# Shaping a minibinder around a phenylalanine loop of a DUF1871 protein

A phenylalanine, set between a proline and a glycine, puts an aromatic ring in a surface loop of the target, a DUF1871 family protein from Roseateles sp. Two more phenylalanines and several acidic side chains share the site, which is engaged here by a helical minibinder of 69 residues. All the structures and binding effects described below are computed predictions, and none is an experimental finding.

Target sequence: MNSGLHYDQALAIVGSAIQAWDPFGLAADGAPPDEYAQEVASIVARIPRCRSEAELAAAISGVFTESFESDTFTVANCSEPARRAYTGLVGAGLLQPA

Starting binder sequence: MSFKLKEYIKNLSFEELREVMRVLYRNADRVLAGEYEALIREVKREVSADLSDEEIRLIVEFVRERLQR

Computed backbone of the complex, before any changes:
Amino acid sequence: MNSGLHYDQALAIVGSAIQAWDPFGLAADGAPPDEYAQEVASIVARIPRCRSEAELAAAISGVFTESFESDTFTVANCSEPARRAYTGLVGAGLLQPA
Amino acid sequence: MSFKLKEYIKNLSFEELREVMRVLYRNADRVLAGEYEALIREVKREVSADLSDEEIRLIVEFVRERLQR
Repeated sequence: MNSGLHYDQALAIVGSAIQAWDPFGLAADGAPPDEYAQEVASIVARIPRCRSEAELAAAISGVFTESFESDTFTVANCSEPARRAYTGLVGAGLLQPA
Repeated sequence: MSFKLKEYIKNLSFEELREVMRVLYRNADRVLAGEYEALIREVKREVSADLSDEEIRLIVEFVRERLQR
């Protein structure tokens, strides 16, 4: 059982979804690809408790709200990155649908 | 300081917050150098939100801390 490999895979999947979402448009301005790494790690830590796309959206919403202290990161506003990450995590066997 | 930032960030729309963050990350070298007057001018030129100098300075400090982590 290689937990470190699964953790790295989860980081890559979630990181890709958050980078694709890019809520502040930072990639066009040359920000490093790991700018959201702290948020990605926090989201990955919540995955064992997520059984649905909606729960993943809530995890993303909570992490970004805490990081940026802003009400703009509603569950609804986080639904797109949640869908991308959920699809990837389920496809990799890292999240089991309810 | 963090209380002021929290209150300030909560008062911006998502689109306004996005615009400010983009300007600041585009100017990351100035943010790290603490060039507040230049950054205030750039944000006011680029962002449609009506932000005071003090509000912009707080966001600059927030981004500066993120860039230094």

That loop residue is the target's Phe24. In the starting model, the binder's second helix lies against it with Leu17, Arg18, Met21 and Arg22. The binder's fifth helix meets target Phe68, Glu35 and Glu39, and its first helix reaches target Glu69.

Each candidate carries one or more replacements in the binder and is compared with the reference, the best design so far. Replacements are carried forward only when their candidate becomes the new reference.

## The aromatic patch and its rim

The first candidate is Leu17Phe, and its predicted affinity is much higher. Leu17 touches only Phe24 on the target, whereas Phe17 also reaches Phe68, Ser70 and Phe73. The larger, flat side chain probably fills a space among the three target rings that leucine cannot span, burying more nonpolar surface. Elsewhere, binder Leu5 gains contact with target Glu69, Tyr25 with target Phe24, and Leu67 with target Pro32. This candidate becomes the reference.

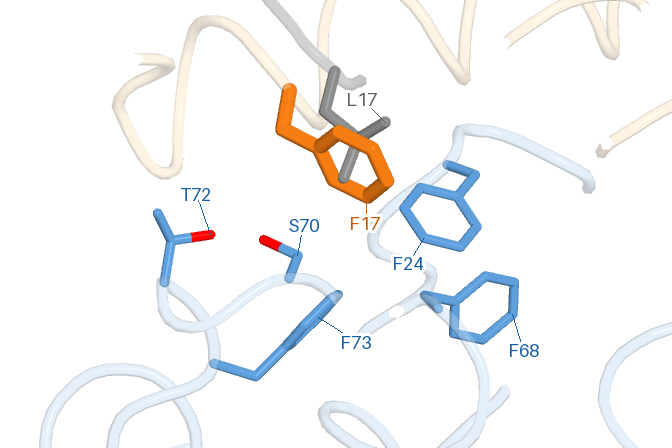
Leu17Phe beside target Phe24, Phe68, Ser70 and Phe73, with the old side chain in gray, the new one in orange and target residues in blue. These views use one predicted model apiece and draw its polar contacts as dashes; the description keeps to bonds found in a majority of the models.

Arg22Tyr/Leu67Ile is expected to reduce affinity. In the second helix, Tyr22 keeps the arginine's contact with target Phe24 and adds Gly25, but removes a positive charge from beside an acidic surface. In the fifth helix, Ile67 loses the leucine's contact with target Pro32. Binder Lys6 also gives up a backbone hydrogen bond with target Glu69. Either replacement could be responsible.

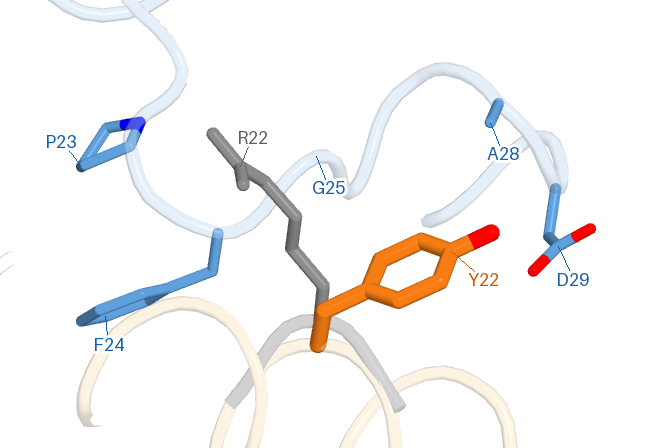
Arg22Tyr near target Pro23, Phe24, Gly25 and Asp29.

With Leu12Met/Leu67Phe, predicted affinity is lower. Position 12, in a binder loop, only grazes target Thr72 as either leucine or methionine. The clearer change is at 67, where phenylalanine, like isoleucine, fails to keep the contact with target Pro32. This suggests that the spot depends on leucine's shape as well as its hydrophobicity, although neither replacement is tested alone.

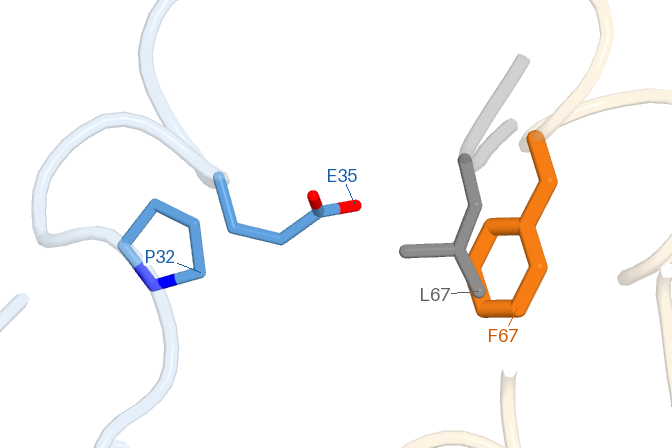
Leu67Phe with target Pro32 and Glu35.

Leu5His/Phe17Leu is expected to reduce affinity sharply. The model can no longer place the binder with confidence, so there are no new contacts to read. The candidate removes the ring that spans the target's phenylalanines and puts a more polar residue where Leu5 rests against target Glu69. Since the starting design forms a modelled interface with Leu17, His5 may well add to the damage.

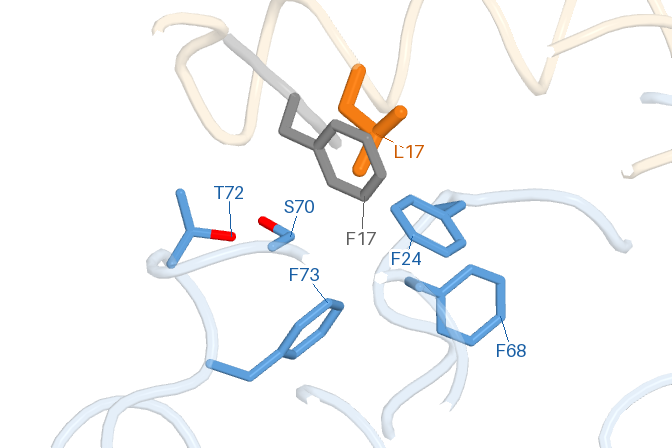
Phe17Leu among target Phe24, Phe68, Ser70, Thr72 and Phe73.

For Ile9Phe/Tyr25Asn, predicted affinity is far lower, again without a reliable binding position. In the reference, Ile9 of the first helix touches target Ser70. Tyr25 of the second helix lies against target Phe24, Leu26, Ala31 and Glu35 and forms a hydrogen bond with that glutamate. Asparagine is probably too short and polar to cover the same surface, though a bulky ring at position 9 could also be disruptive.

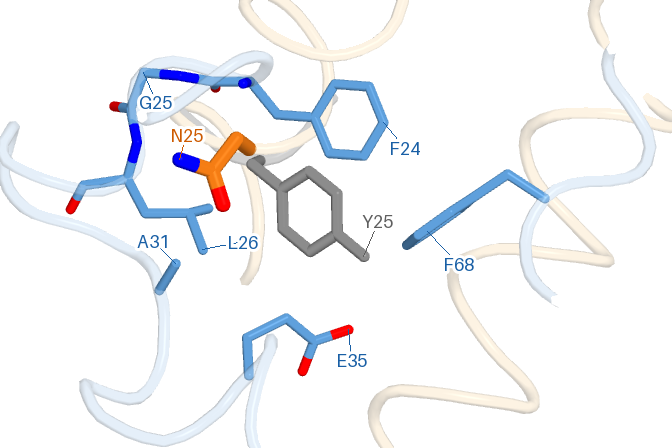
Tyr25Asn, with the variant laid onto the earlier design's pose, near target Phe24, Leu26, Ala31 and Glu35.

The single replacement Phe14Gln gives a much lower predicted affinity. Phe14, early in the second helix, rests on target Thr72, Phe73 and Asn77, and with glutamine there the model finds no convincing arrangement of the complex. Because nothing else changes, the loss belongs to this position. A flexible polar amide is presumably a poor substitute for a ring covering the edge of the aromatic patch.

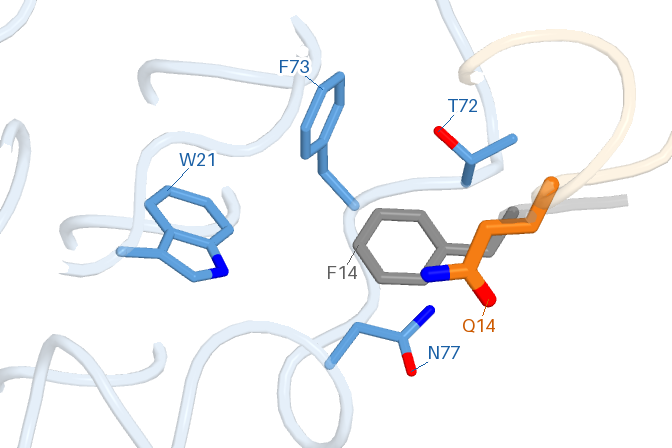
Phe14Gln beside target Trp21, Thr72, Phe73 and Asn77.

Met21Leu/Arg69Tyr is expected to reduce affinity greatly. Leu21 touches the same target residues as methionine, Phe24 and Phe68. At the binder's C-terminus, Tyr69 trades the arginine's hydrogen bond with target Gln38 for packing against Ala37 and Gln38. Other contacts shift too: Phe17 leaves target Ser70, Phe14 leaves Asn77 and Leu5 leaves Glu69, while Arg22 gains a salt bridge with target Asp29. Branched leucine may seat the helix differently from flexible methionine, but the lost terminal charge could matter as well.

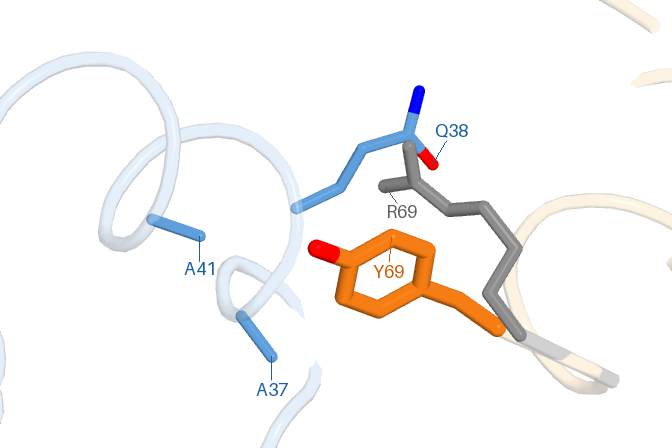
Arg69Tyr near target Ala37, Gln38 and Ala41, with the old binder laid onto the new pose.

## The Phe24 loop and the binder's periphery

Predicted affinity is higher for Ile9Thr/Arg18Thr. Thr9 gives up the isoleucine's contact with target Ser70 and only brushes Glu69. Thr18 still lies against target Pro23 and Phe24, but lacks the arginine's hydrogen bond to the Pro23 backbone. Binder Lys6 also loses its backbone hydrogen bond with target Glu69. These losses do not explain the gain, though a compact threonine may fit against the loop with less cost in flexibility than arginine. Both replacements enter the reference.

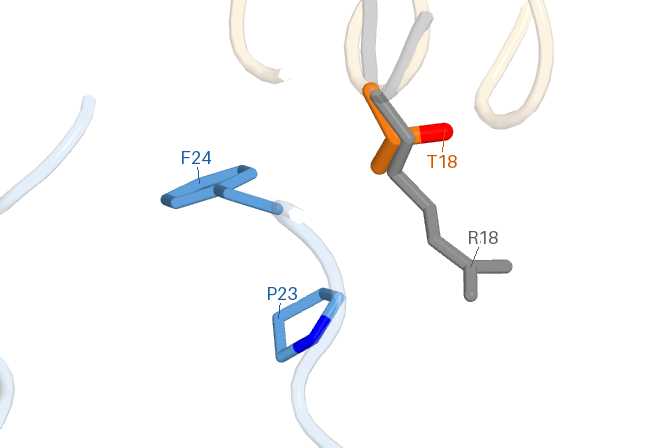
Arg18Thr against target Pro23 and Phe24.

Tyr36Phe/Glu65Arg is expected to enhance affinity. Neither position 36, in the fourth helix, nor position 65, in the fifth, has a steady contact with the target before or after, so the contacts offer no explanation. Exchanging glutamate for arginine makes the binder more positive, which might suit this acidic site, and removing the tyrosine hydroxyl might alter the binder's own packing. The pair is carried forward as the new reference.

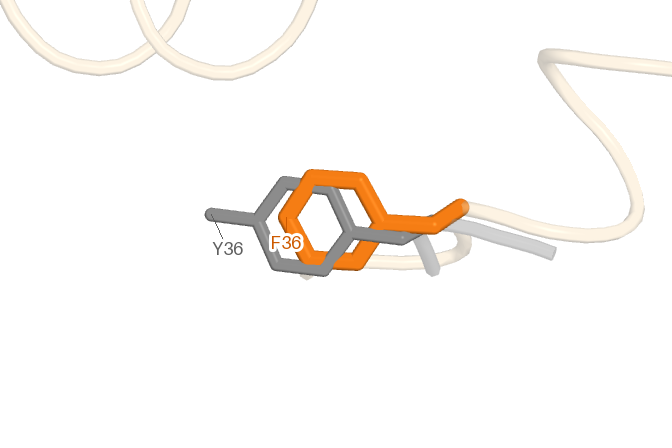
Tyr36Phe, with no target residue close enough to be drawn.

With Phe17Glu/Arg22Tyr, predicted affinity is far lower. No dependable complex emerges. Glu17 would put a negative charge among the three target phenylalanines, where it would be costly to strip of water. Tyr22 also removes an arginine that, in the current reference, donates hydrogen bonds to the backbone of target Asp22 and Pro23. The glutamate is the likelier main cause, since the earlier candidate with Tyr22 still has a modelled interface.

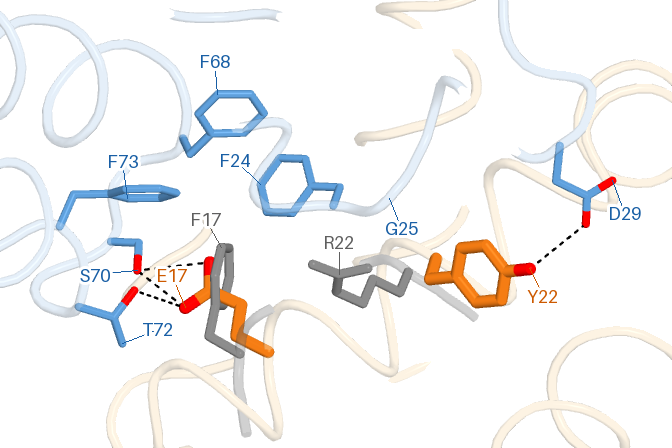
Phe17Glu/Arg22Tyr with target Phe24, Gly25, Asp29, Phe68 and Phe73.

Leu5Phe/Phe62His is expected to reduce affinity. Phe5 loses the leucine's contact with target Glu69. In the fifth helix, His62 stays against target Phe68 and adds a hydrogen bond to the Ser67 backbone. Binder Thr9 gains one to the backbone of target Glu69, while Leu67 comes away from target Pro32. The added bonds may not repay the lost nonpolar packing, because polar groups must give up their bonds to water to form them.

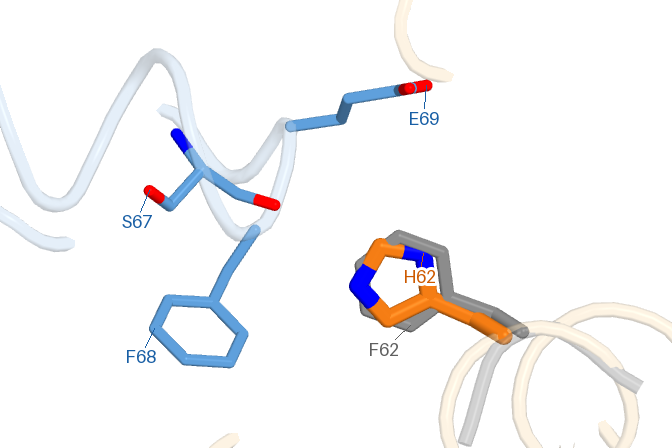
Phe62His beside target Ser67, Phe68 and Glu69.

Arg22Lys/Leu67Ile also has a lower predicted affinity. Lys22 preserves the charge and the packing on target Phe24 and Gly25, but not the hydrogen bonds to the backbone of Asp22 and Pro23. Arginine's broad guanidinium group can reach neighboring carbonyls more readily than lysine's single amine. Ile67 again misses target Pro32 and only skims Glu35, so the two losses cannot be weighed separately.

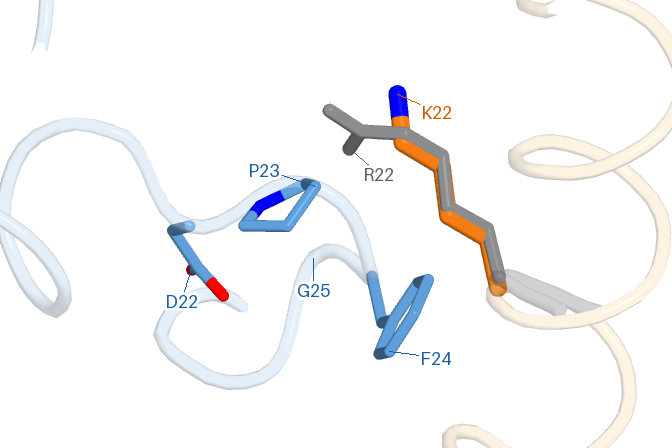
Arg22Lys along target Asp22, Pro23, Phe24 and Gly25.

Glu19Asp/Leu58Ala leaves predicted affinity about the same. These positions, in the second and fifth helices, make no steady contact with the target in either form. Binder Thr9 picks up a hydrogen bond to the backbone of target Glu69, with no evident benefit. The reference stays as it is.

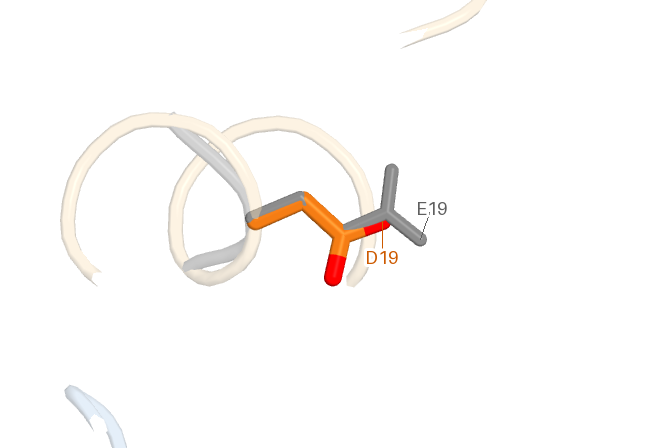
Glu19Asp from the paired candidate, with no target residue near enough to show.

For Glu19Asp alone, predicted affinity is essentially unchanged. The side chain becomes shorter, keeps its charge and remains clear of the target. Read with the previous candidate, this suggests that Leu58Ala is also close to neutral, and that the pair does not conceal opposing effects. Asp19 is not retained.

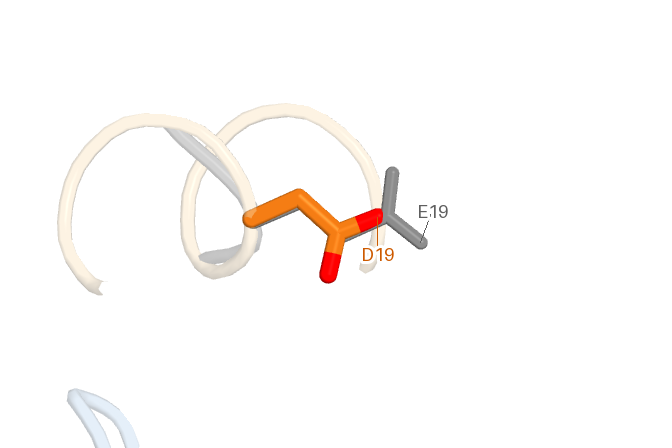
Glu19Asp on its own, with no target residue within drawing range.

## The acidic helix and the surroundings of Phe68

Arg66Ala/Arg69Glu is expected to reduce affinity by a wide margin. Arg66, in the fifth helix, forms salt bridges with target Glu35 and Glu39, bonds to the Glu35 backbone and lies against Phe68. Alanine does none of this. Glu69 of the binder loses the arginine's hydrogen bond to the same backbone and scarcely reaches target Gln38. Binder Tyr25 also detaches from target Glu35, and Leu67 from Pro32. Turning a positive end of the binder negative probably removes attraction and adds repulsion at the target's acidic helix.

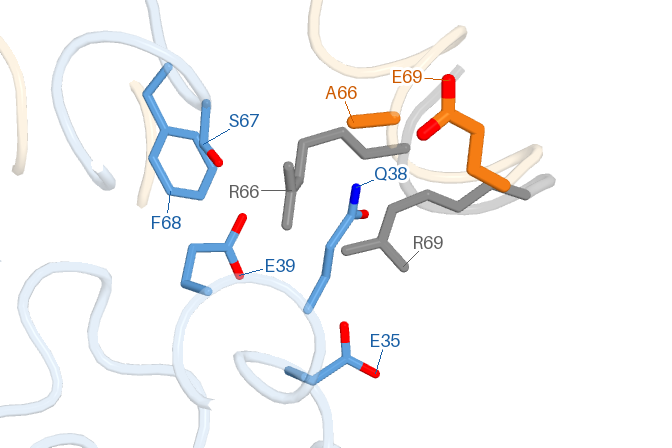
Arg66Ala/Arg69Glu facing target Glu35, Gln38, Glu39 and Phe68.

Predicted affinity is lower with Phe17Leu/Phe62Trp. Leu17 keeps only target Phe73 of the phenylalanine's partners, losing Phe24, Phe68 and Ser70. Trp62 touches target Phe68 just as Phe62 does, with no new partner for its extra bulk, and binder Met21 loses contact with that ring. The result agrees with the earlier preference for Phe17, but leaves the tryptophan's own effect uncertain.

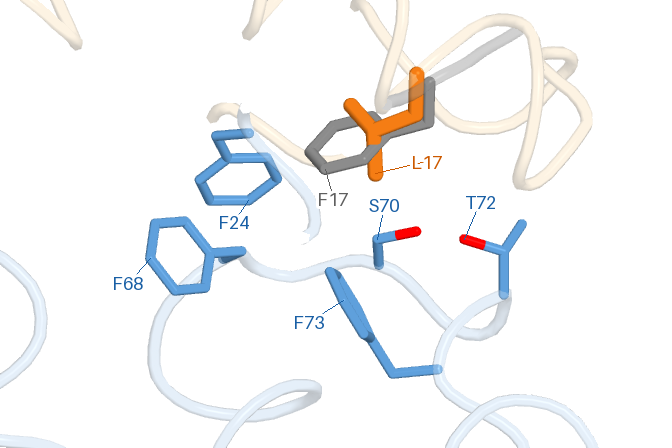
Phe17Leu amid target Phe24, Phe68, Ser70 and Phe73.

Lys6Met/Phe14Ala brings a much lower predicted affinity. In the first helix, Met6 still touches target Glu69 but loses the lysine's packing and salt bridge with Asp71. Ala14 reaches only target Thr72, leaving Phe73 and Asn77. Binder Phe17 also slips off target Phe68, and Thr18 off Phe24. Given the result for Phe14Gln, the missing ring probably accounts for much of the loss, though the salt bridge may contribute.

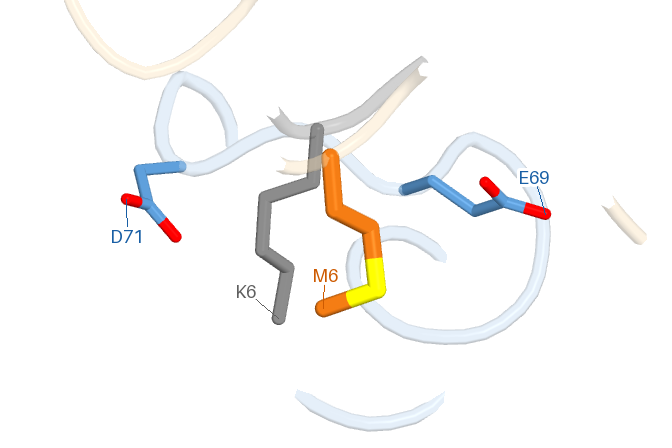
Lys6Met next to target Glu69 and Asp71.

Tyr25Phe/Arg66Ala is expected to reduce affinity. Phe25 stays on target Phe24 and Leu26 but, without a hydroxyl, loses Glu35. Ala66 again forfeits all the arginine's contacts, and binder Met21 and Leu67 leave target Phe68 and Pro32, respectively. Binder Arg69, however, forms a salt bridge with target Glu39. That partial substitute may be why the predicted loss is plain here but large for Arg66Ala/Arg69Glu.

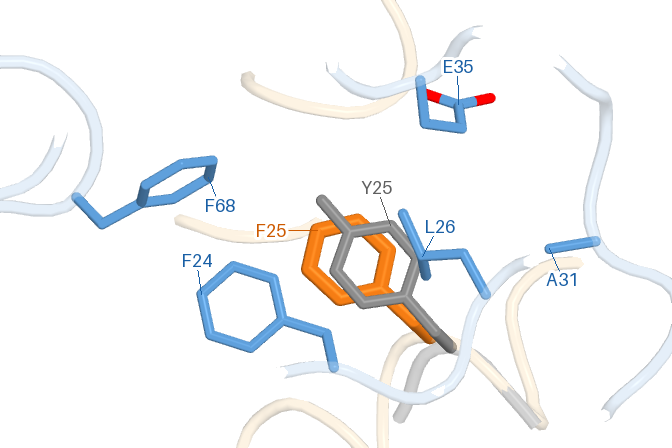
Tyr25Phe with target Phe24, Leu26, Ala31, Glu35 and Phe68.

## The interface as a whole

The best design carries Ile9Thr/Leu17Phe/Arg18Thr/Tyr36Phe/Glu65Arg. Its predicted affinity is much higher than that of the starting binder, and its interface is modelled with confidence.

Final binder sequence: MSFKLKEYTKNLSFEEFTEVMRVLYRNADRVLAGEFEALIREVKREVSADLSDEEIRLIVEFVRRRLQR

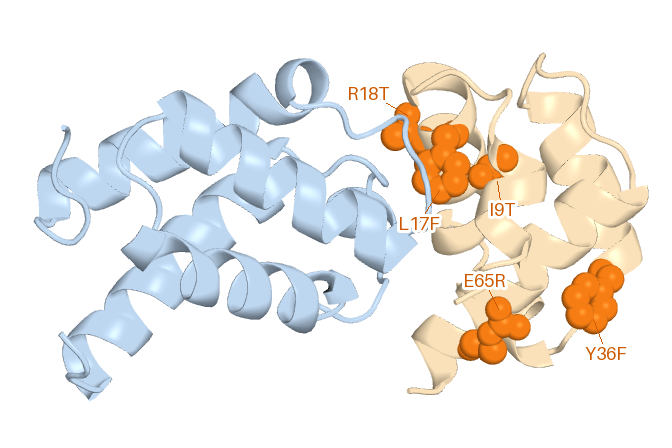
The whole final complex, with the target in pale blue, the binder in pale orange and the side chains that differ from the start as orange spheres.

The predictions favor, above all, aromatic cover for the target's phenylalanines. Binder Phe17 spans target Phe24, Phe68 and Phe73, and Phe14 covers Thr72, Phe73 and Asn77. These two preferences have the firmest support, because each rests on a single replacement. Met21 and Phe62 complete the nonpolar packing around target Phe68, while Tyr25 combines a ring against target Phe24 and Leu26 with a hydroxyl for Glu35.

Around this core, the predictions favor positive side chains, though the evidence comes from paired replacements. Binder Arg66 and Arg69 face the target helix bearing Glu35 and Glu39, Lys6 pairs with target Asp71, and Arg22 bonds to the backbone just before target Phe24. Leucines at binder positions 5 and 67 appear to suit target Glu69 and Pro32. Thr9 with Thr18, and Phe36 with Arg65, are favored as pairs for reasons the contacts leave open, and positions 19 and 58 tolerate the replacements tried.

The modelled results argue against smaller or polar residues at binder positions 14 and 17, against removing positive charge from the binder's C-terminal end, and against trading nonpolar packing for an extra hydrogen bond.